# Antibody variants against a DUF2188 domain-containing protein

The antibody Fv covered a set of strands, their neighbouring loops and parts of nearby helices on a DUF2188 domain-containing protein from Streptosporangiales. All structures and binding changes were computed by a model, not measured.

Target sequence: MGDFDTLKAAIEEEFPGWKVWRSDAGRWYATRSGDLTDAQLQAGCATTVAADDSAGLRALLAEQTRQGREEG

Starting design: VH: EVQLVQSGAEVKKPGASVKVSCKASGYTFSDGNIHWVRQAPGQGLEWIGGINLQIDLTKYRRKFQGRVTMTADTSTSTVYMELSSLRSEDTAVYYCTRLDFDYDGNAFDYWGQGTLVTVSS VL: DVQVTQSPSSLSASVGDRVTITCRSSQSLVVKYVPDALSWYLHKPGKAPQLLIYGISNRASGVPDRFSGSGSGTDFTLTISSLQPEDFATYYCLQTLQEPFTFGQGTKVEIK

Here is the predicted structure of the unmutated complex.
């Protein structure tokens, strides 16, 4: 199991509801596994987000989780 | 060279099902993101749904939820779309297409040739 | 759902004309941490759609430089600087920010 698979598994465990993948160009993506809620749709939330590396993706998803709890 | 080759035209009666195939080549199939788009006569393009094979995630437009199933066969590099409980308004050309993610954006970069599905009595 | 609305619905033009088609979204398609999710397609009867522009302004491989895209936020434009005989077609914009993905209703470019 490569470094990507290890990091993917760790991120997905930390952020349930997101699936981690990479493009052919090697950029990091996370896609919401479930449908967006009506509130998320109205707020303009994206189905898929992108970062240049795994650390950036983790930071982005941490920010998304924190904002979701505060808006809750 | 990326190619998406679809199965041939179908004529169906209302209430039947249709299963359209889309064989992919020229890229790593298991990393692919395949979507389906249709165009009814005189209408625009309508997204039906898609499958992200890398993460085994399938999404459908709500109006098709419960009537559409998208599957893949990695051994043949083929994606299928099955639409059930067909109605006359399902008459359309059905396209498979690849959703590609570039650093600068995403888009449907390669398209199958289209499969005409005609639903008539 | 994000709605995208094209204008005009149709237009008549001559070879050599400059053609401009607009696409307006119901909410911003330019979002931090998200690749720009607006693309343009050409569609001729009996043929598959063809990608022209992705990420608002990037020409797809093999697309002639007479095609250009621009815009930001909610307002986007496809321009054909000098219309050619092969350019008579219907053009669609597509947003891929948010599922369900939605096309504009299309703009038919016809021979005058």
């Amino acid at each position: 199991m490569g470094d990507f698979d290890t990091l993917k598994a760790a991120i997905e465990e930390e952020f349930p509801g997101w699936k981690v993948w990479r493009s052919d160009a090697g950029r990091w993506y996370a896609t919401r596994s479930g449908d967006l809620t009506d509130a998320q749709l109205q707020a303009g939330c994206a189905t898929t987000v992108a970062a240049d590396d795994s650390a950036g993706l983790r930071a982005l998803l941490a920010e998304q989780t924190r904002q979701g709890r505060e808006e809750g | 060279e990326v190619q998406l080759v679809q199965s041939g035209a179908e004529v169906k009666k209302p209430g039947a099902s249709v299963k359209v195939s889309c064989k992919a080549s020229g890229y790593t199939f298991s990393d692919g993101n395949i979507h389906w788009v249709r165009q009814a006569p005189g209408q625009g393009l309508e997204w039906i749904g898609g499958i992200n094979l890398q993460i085994d995630l399938t999404k459908y437009r709500r109006k098709f939820q419960g009537r559409v199933t998208m599957t893949a066969d990695t051994s043949t590099s083929t994606v299928y779309m099955e639409l059930s409980s067909l109605r006359s308004e399902d008459t359309a050309v059905y396209y498979c297409t690849r959703l590609d993610f570039d650093y600068d954006g995403n888009a449907f970069d390669y398209w199958g040739q289209g499969t005409l599905v005609t639903v008539s009595s | 759902d994000v709605q995208v609305t094209q204008s005009p619905s149709s237009l008549s033009a001559s070879v050599g004309d400059r053609v401009t088609i607009t696409c307006r979204s119901s909410q911003s398609l330019v979002v931090k941490y998200v690749p720009d999710a607006l693309s343009w397609y050409l569609h001729k009867p009996g043929k598959a759609p063809q990608l022209l522009i992705y990420g608002i302004s990037n020409r797809a491989s093999g697309v002639p430089d007479r095609f250009s895209g621009s815009g930001s936020g909610t307002d986007f434009t496809l321009t054909i600087s000098s219309l050619q005989p092969e350019d008579f077609a219907t053009y669609y914009c597509l947003q891929t920010l948010q599922e369900p993905f939605t096309f504009g209703q299309g703009t038919k470019v016809e021979i005058k």

Numbering is sequential along each chain. Antibody residues are marked VH or VL, and unmarked residues belong to the target. Each step was made on, and compared with, the parent sequence, meaning the best design up to that point.

## 1. VL p.Val34Leu

VL Val34, in CDR-L1, rested against the target's Ala46. Leucine was predicted to boost binding and entered the parent sequence. It contacted Thr48 instead, while VL Tyr33 gained contacts with Ala46 and Val49 and a hydrogen bond to the Gly44 backbone. Some other contacts were lost, but the longer side chain may have seated the loop better.

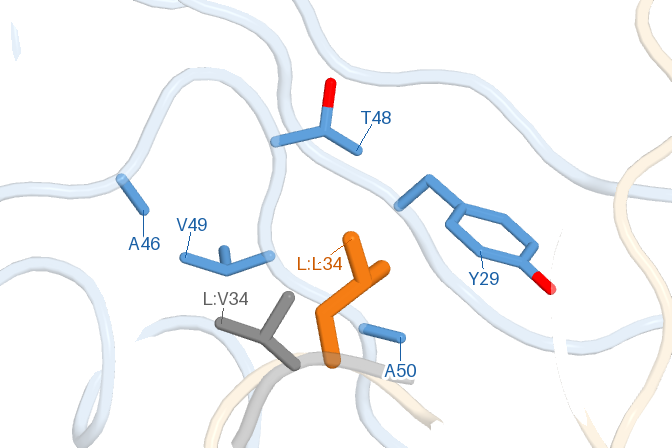
VL p.Val34Leu near Ala46, Thr48 and Val49, with the old side chain gray, the new one orange and target residues blue. The close-ups each come from a single predicted structure, whose polar contacts are dashed; the discussion ignores those that don't recur across predictions.

## 2. VH p.Tyr103Met and VL p.Leu34Ile/p.Leu97Asp/p.Glu99Gly

VH Tyr103 and VL Glu99 lay against Arg27 and Thr47, respectively, each also hydrogen bonding through its backbone. VL Leu34 touched Thr48, and VL Leu97 grazed Thr47. The predicted effect was negative. VL Ile34 met Tyr29 and Thr48, but the other new residues made little contact, so a looser hold on Arg27 and Thr47 may have contributed.

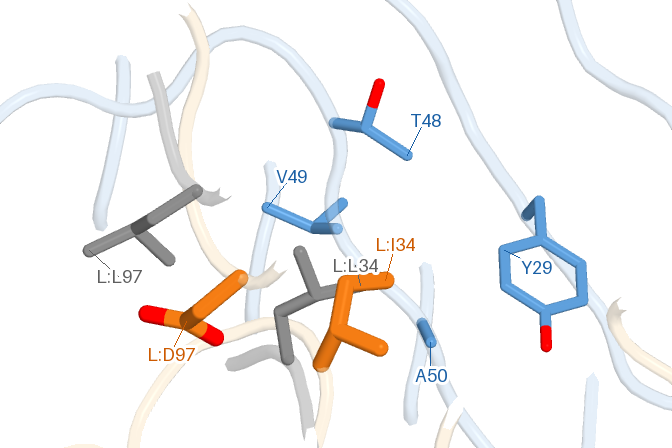
VL p.Leu34Ile/p.Leu97Asp with Tyr29, Thr48, Val49 and Ala50.

## 3. VH p.Asp100Leu and VL p.Val31Ser/p.Leu34Val/p.Leu97Phe

VH Asp100 and VL Val31 had no stable contacts, whereas VL Leu34 touched Thr48 and VL Leu97 grazed Thr47. The set was predicted to be neutral and was not kept. VL Phe97 covered Gly44, Cys45 and Ala46, but VL Val34 only skimmed the target. Gains and losses may have cancelled.

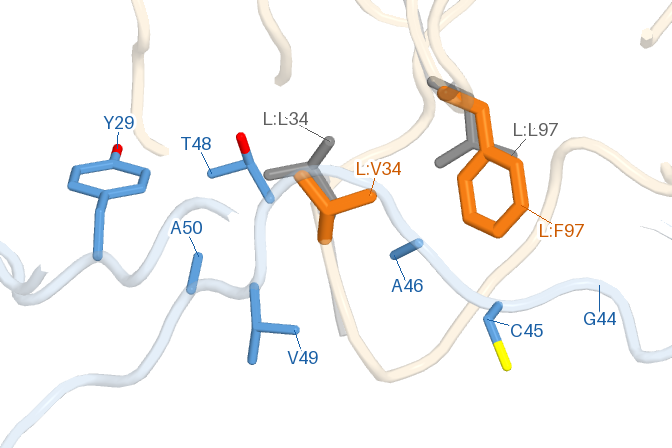
VL p.Leu34Val/p.Leu97Phe with Gly44, Cys45, Ala46 and Thr48.

## 4. VH p.Asp104Gln

VH Asp104, in CDR-H3, had no consistent target partner. Replacing it with uncharged glutamine was predicted to diminish binding. Glutamine found no partner either, so the contacts did not explain the result.

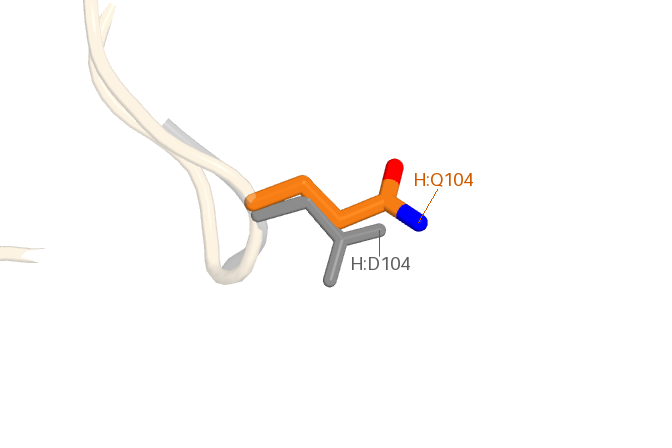
VH p.Asp104Gln, with no target residue near enough to draw.

## 5. VH p.Asp31Gly

VH Asp31, in CDR-H1, sat near the similarly charged Asp24. The glycine variant was less likely to bind, by the model. The like-charge pairing disappeared, but VH Tyr103 lost its packing against Arg27, and VL Tyr33 lost Gly44 and Ala46. Despite some new CDR-H3 contacts, glycine's flexibility may have unsettled the interface.

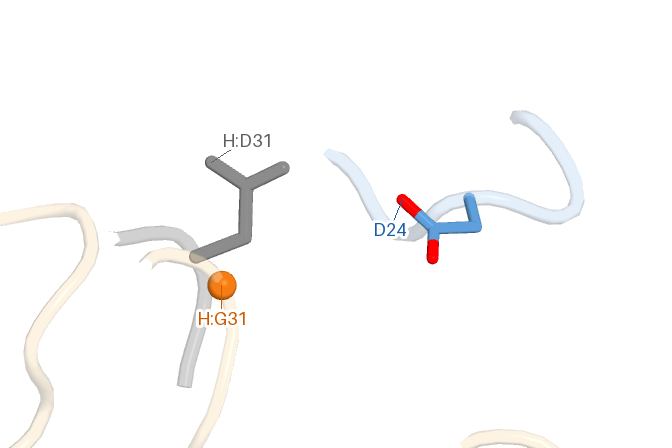
VH p.Asp31Gly beside Asp24.

## 6. VH p.Leu57Ile

VH Leu57, in CDR-H2, lay against Thr31 and Ser33. Isoleucine was predicted to destabilize the complex greatly. It kept Ser33 but exchanged Thr31 for Lys19, and VL Tyr33 lost contacts. Branching closer to the backbone probably fitted this site poorly.

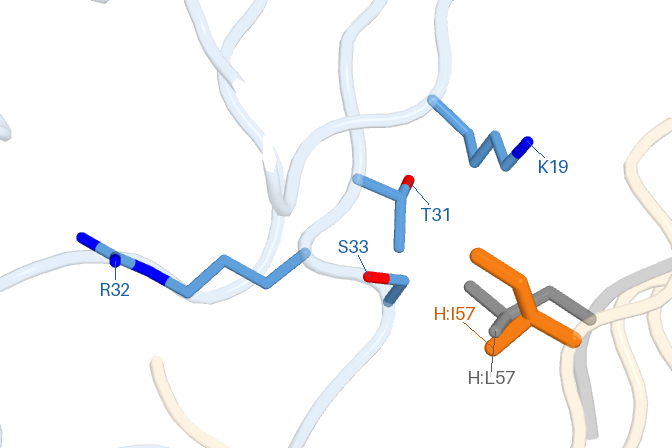
VH p.Leu57Ile with Lys19, Thr31 and Ser33.

## 7. VL p.Lys32Tyr

VL Lys32, in CDR-L1, made no lasting target contact. Tyrosine was predicted to be beneficial and was carried forward. It settled against Leu60, while VL Leu34 gained Val49 and VL Glu99 gained a hydrogen bond to Thr47. An aromatic ring probably covered this hydrophobic helix residue better than a flexible, charged chain.

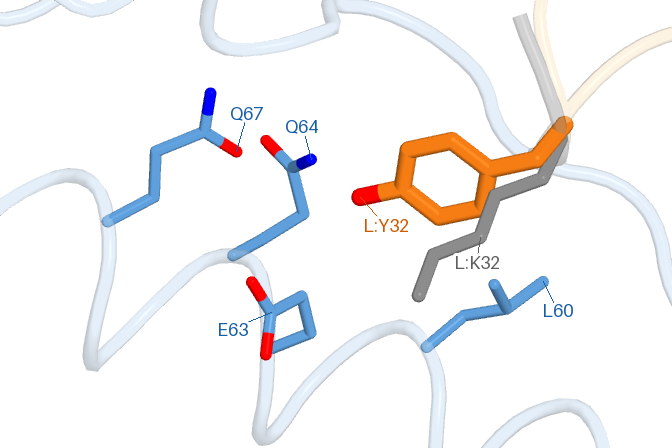
VL p.Lys32Tyr with Leu60, Glu63, Gln64 and Gln67.

## 8. VH p.Asp31Met/p.Lys59Val/p.Phe101Glu and VL p.Tyr33Arg

VH Asp31 lay near Asp24, VH Lys59 hydrogen bonded to the Arg32 backbone, and VH Phe101 touched Trp21 and Tyr29. VL Tyr33 contacted Ala46, Val49, Ala50 and Leu60. The predicted effect was strongly negative. The antibody shifted, VH Val59 lost the hydrogen bond, and VL Arg33 kept only Leu60. VH Glu101 still met Trp21 and Tyr29, but charged groups probably suited these largely nonpolar patches poorly.

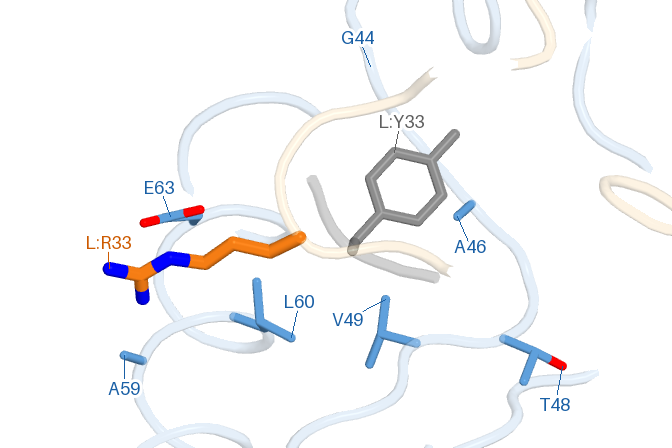
VL p.Tyr33Arg with Ala46, Val49 and Leu60.

## 9. VH p.Asn33Gln/p.Leu57Ile/p.Asn106Pro and VL p.Asp36Asn

VH Asn33 grazed Trp21 and VH Leu57 touched Thr31 and Ser33, while VH Asn106 and VL Asp36 lacked stable contacts. Together, the mutations were predicted to be deleterious. VH Ile57 again traded Thr31 for Lys19, and the other new residues gained nothing. Given step 6, the isoleucine was a likely contributor.

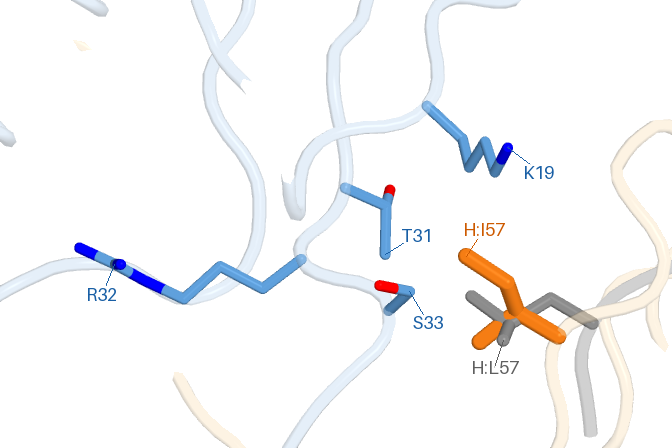
VH p.Leu57Ile beside Lys19, Thr31, Arg32 and Ser33.

## 10. VH p.Ile55Val/p.Lys59Ser/p.Tyr103Trp and VL p.Tyr33Ser

VH Ile55 touched Lys19 and Trp21, VH Lys59 bonded to Arg32, and VH Tyr103 met Ala25 and Arg27. VL Tyr33 spanned Ala46, Val49 and Leu60. By the model, this variant was far less likely to bind. It could not be placed reliably on the target, so its contacts were unknown. Shortening several interface side chains at once may have removed too much support.

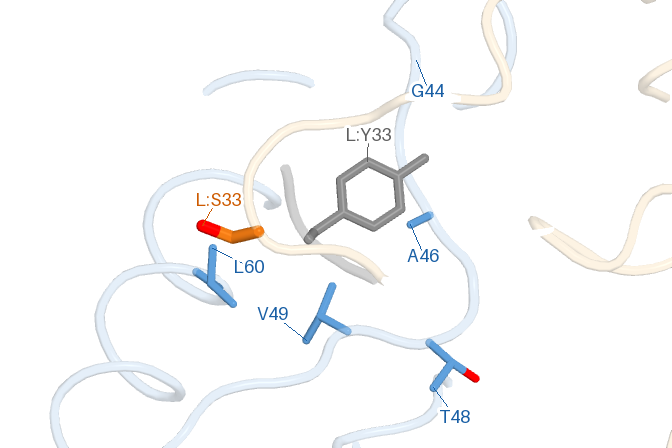
VL p.Tyr33Ser with Ala46, Val49 and Leu60.

## 11. VH p.Ile55Leu

VH Ile55, in CDR-H2, rested on the strand residues Lys19 and Trp21. Its isomer leucine was predicted to diminish binding sharply. Both contacts persisted, leaving the loss unexplained, although the site may depend on isoleucine's exact shape.

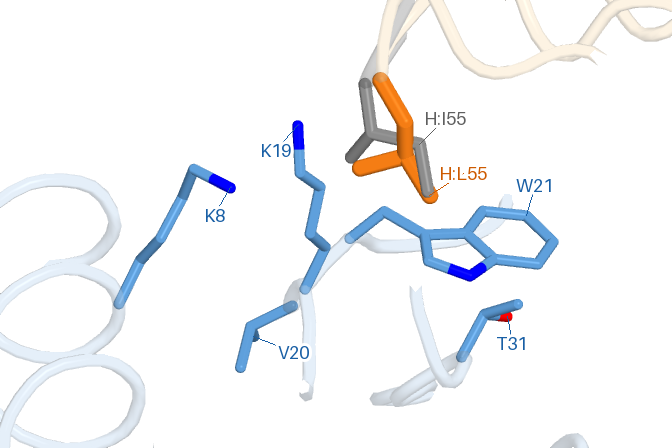
VH p.Ile55Leu with Lys19, Val20 and Trp21.

## 12. VH p.Tyr103Arg

VH Tyr103, in CDR-H3, lay against Ala25 and Arg27, with its backbone hydrogen bonded to the latter. Arginine was predicted to destabilize the complex. Those contacts gave way to a positive charge held close to Arg27, which probably caused repulsion.

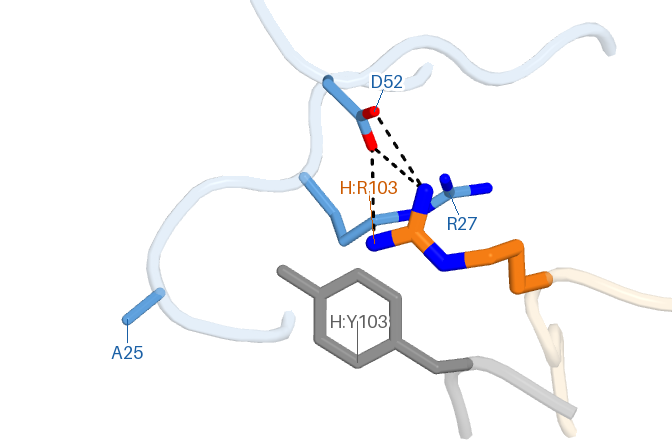
VH p.Tyr103Arg with Ala25, Arg27 and Asp52.

## 13. VH p.Phe101Trp

VH Phe101, in CDR-H3, contacted the aromatic residues Trp21 and Tyr29. The predicted effect of tryptophan was neutral, and phenylalanine stayed. The larger ring kept both partners and added Thr48, suggesting room for extra bulk but little reward for it.

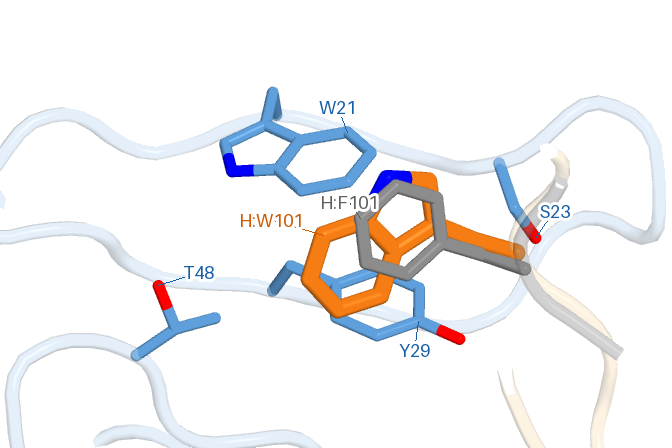
VH p.Phe101Trp with Trp21, Tyr29 and Thr48.

## 14. VH p.Ile55Trp/p.Asp102Leu and VL p.Tyr33Ile/p.Glu99Ser

VH Ile55 touched Lys19 and Trp21, and VH Asp102 grazed Tyr29. VL Tyr33 covered Ala46, Val49 and Leu60, while VL Glu99 hydrogen bonded to Thr47. The combination was predicted to be highly deleterious. No reliable arrangement of the complex emerged. Crowding by VH Trp55 and loss of the VL Tyr33 ring were possible causes.

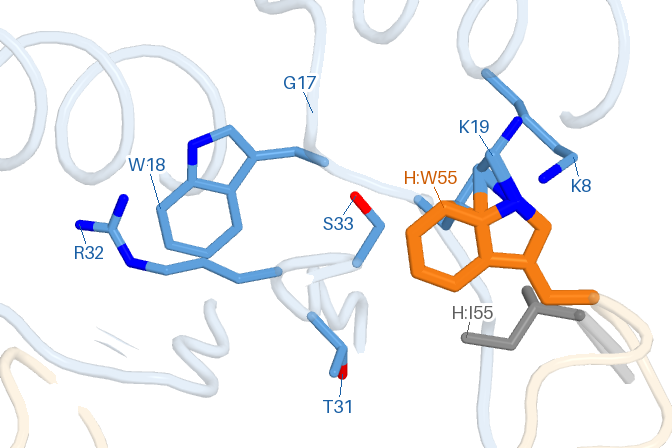
VH p.Ile55Trp with Trp18, Lys19 and Thr31.

## 15. VH p.Ile55Val/p.Phe101Ile/p.Tyr103Ile and VL p.Leu34Ile

The three VH residues together covered Lys19, Trp21, Ala25, Arg27 and Tyr29, and VL Leu34 touched Tyr29, Thr48 and Val49. A large negative effect was predicted. VH Val55 and VH Ile101 kept their partners, but VH Ile103 lost contact and VL Ile34 retained only Thr48. These compact, branched side chains may have lacked reach, though no mutation was isolated.

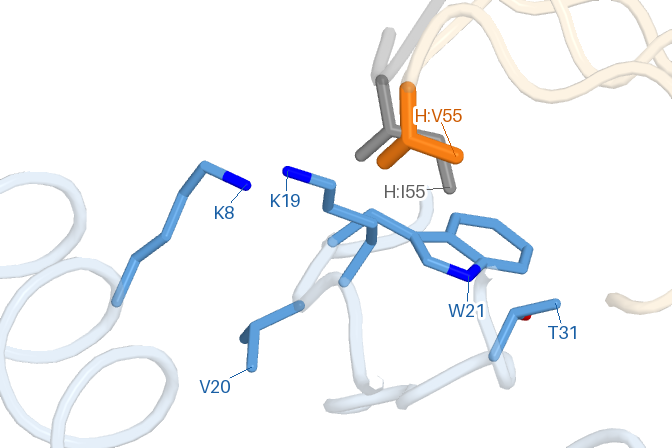
VH p.Ile55Val with Lys19, Trp21 and Thr31.

## 16. VH p.Asp100Lys

VH Asp100, in CDR-H3, had no stable target partner. Reversing its charge was predicted to be neutral, and the parent sequence was retained. Lysine formed a salt bridge with Asp24, whose benefit may have been offset by the cost of stripping water from both charges.

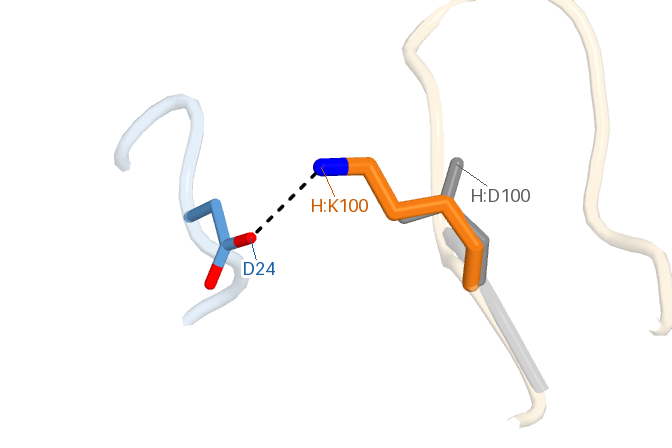
VH p.Asp100Lys beside Asp24.

## 17. VH p.Asn33Gln/p.Asp100Lys/p.Tyr103Lys/p.Ala107Tyr

VH Asn33 grazed Trp21 and VH Tyr103 met Ala25 and Arg27, while VH Asp100 and VH Ala107 had no lasting contacts. The set was predicted to stabilize the complex, and all four mutations joined the parent sequence. VH Lys100 formed a salt bridge with Asp24, and VH Asp31 no longer sat close to that acid. VH Gln33 and VH Lys103 only brushed Trp21 and Arg27, respectively, and VH Tyr107 found no partner. Because VH Lys100 alone had been neutral, the gain apparently required at least one of the other mutations.

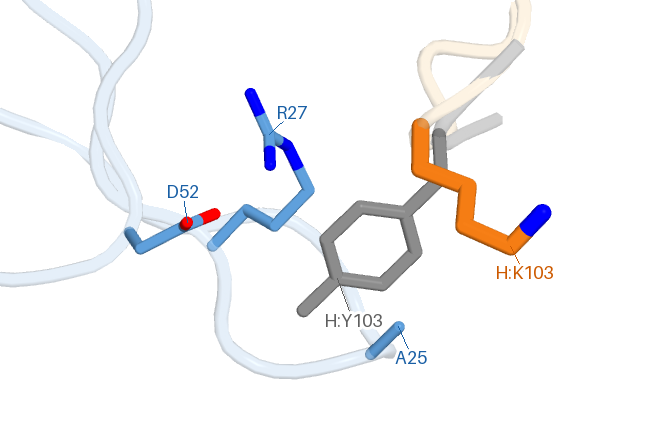
VH p.Tyr103Lys with Ala25, Arg27 and Asp52.

## 18. VH p.Gln33Asn/p.Lys100Asn/p.Lys103Tyr and VL p.Tyr32Lys

VH Gln33 and VH Lys103 lightly touched Trp21 and Arg27, VH Lys100 paired with Asp24, and VL Tyr32 covered Leu60. The mutations were predicted to diminish binding. VH Tyr103 regained Ala25 and Arg27, and VL Lys32 formed a salt bridge with Glu63. These gains probably failed to offset the lost Asp24 bridge, the lost ring on Leu60 and the return of VH Asp31 near Asp24.

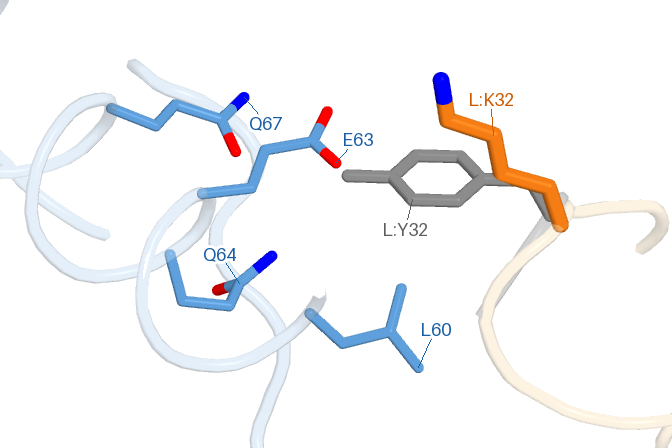
VL p.Tyr32Lys with Leu60 and Glu63.

## Final design and predicted preferences

The best design came from step 17 and was far more likely to bind than the start, by the model. It carried VH p.Asn33Gln/p.Asp100Lys/p.Tyr103Lys/p.Ala107Tyr and VL p.Lys32Tyr/p.Val34Leu.

Final sequence: VH: EVQLVQSGAEVKKPGASVKVSCKASGYTFSDGQIHWVRQAPGQGLEWIGGINLQIDLTKYRRKFQGRVTMTADTSTSTVYMELSSLRSEDTAVYYCTRLKFDKDGNYFDYWGQGTLVTVSS VL: DVQVTQSPSSLSASVGDRVTITCRSSQSLVVYYLPDALSWYLHKPGKAPQLLIYGISNRASGVPDRFSGSGSGTDFTLTISSLQPEDFATYYCLQTLQEPFTFGQGTKVEIK

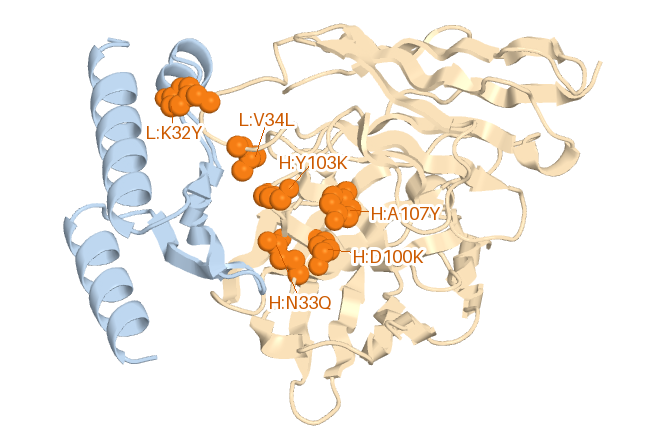
The final complex, with the target pale blue, the antibody pale orange and side chains that differ from the start as orange spheres.

In CDR-L1, the predictions favored aromatic and hydrophobic side chains: VL Tyr32 on Leu60, VL Tyr33 across Ala46, Val49 and Leu60, and VL Leu34 on Thr48 and Val49. In CDR-H2 they favored precise aliphatic shapes, with VH Ile55 on Lys19 and Trp21 and VH Leu57 on Thr31 and Ser33. At VH 101, either phenylalanine or tryptophan suited Trp21 and Tyr29.

Hydrogen bonds from VH Gln54 and VH Lys59 to the target backbone, and from VL Glu99 to Thr47, completed the modelled interface, though these residues were never varied alone. VH Lys100 opposite Asp24 was favored only as part of a combination. The predictions argued against swapping leucine and isoleucine at VH 55 or VH 57, placing arginine at VH 103 beside Arg27, and introducing glycine at VH 31 or glutamine at VH 104. They also disfavored every combination that replaced VL Tyr33.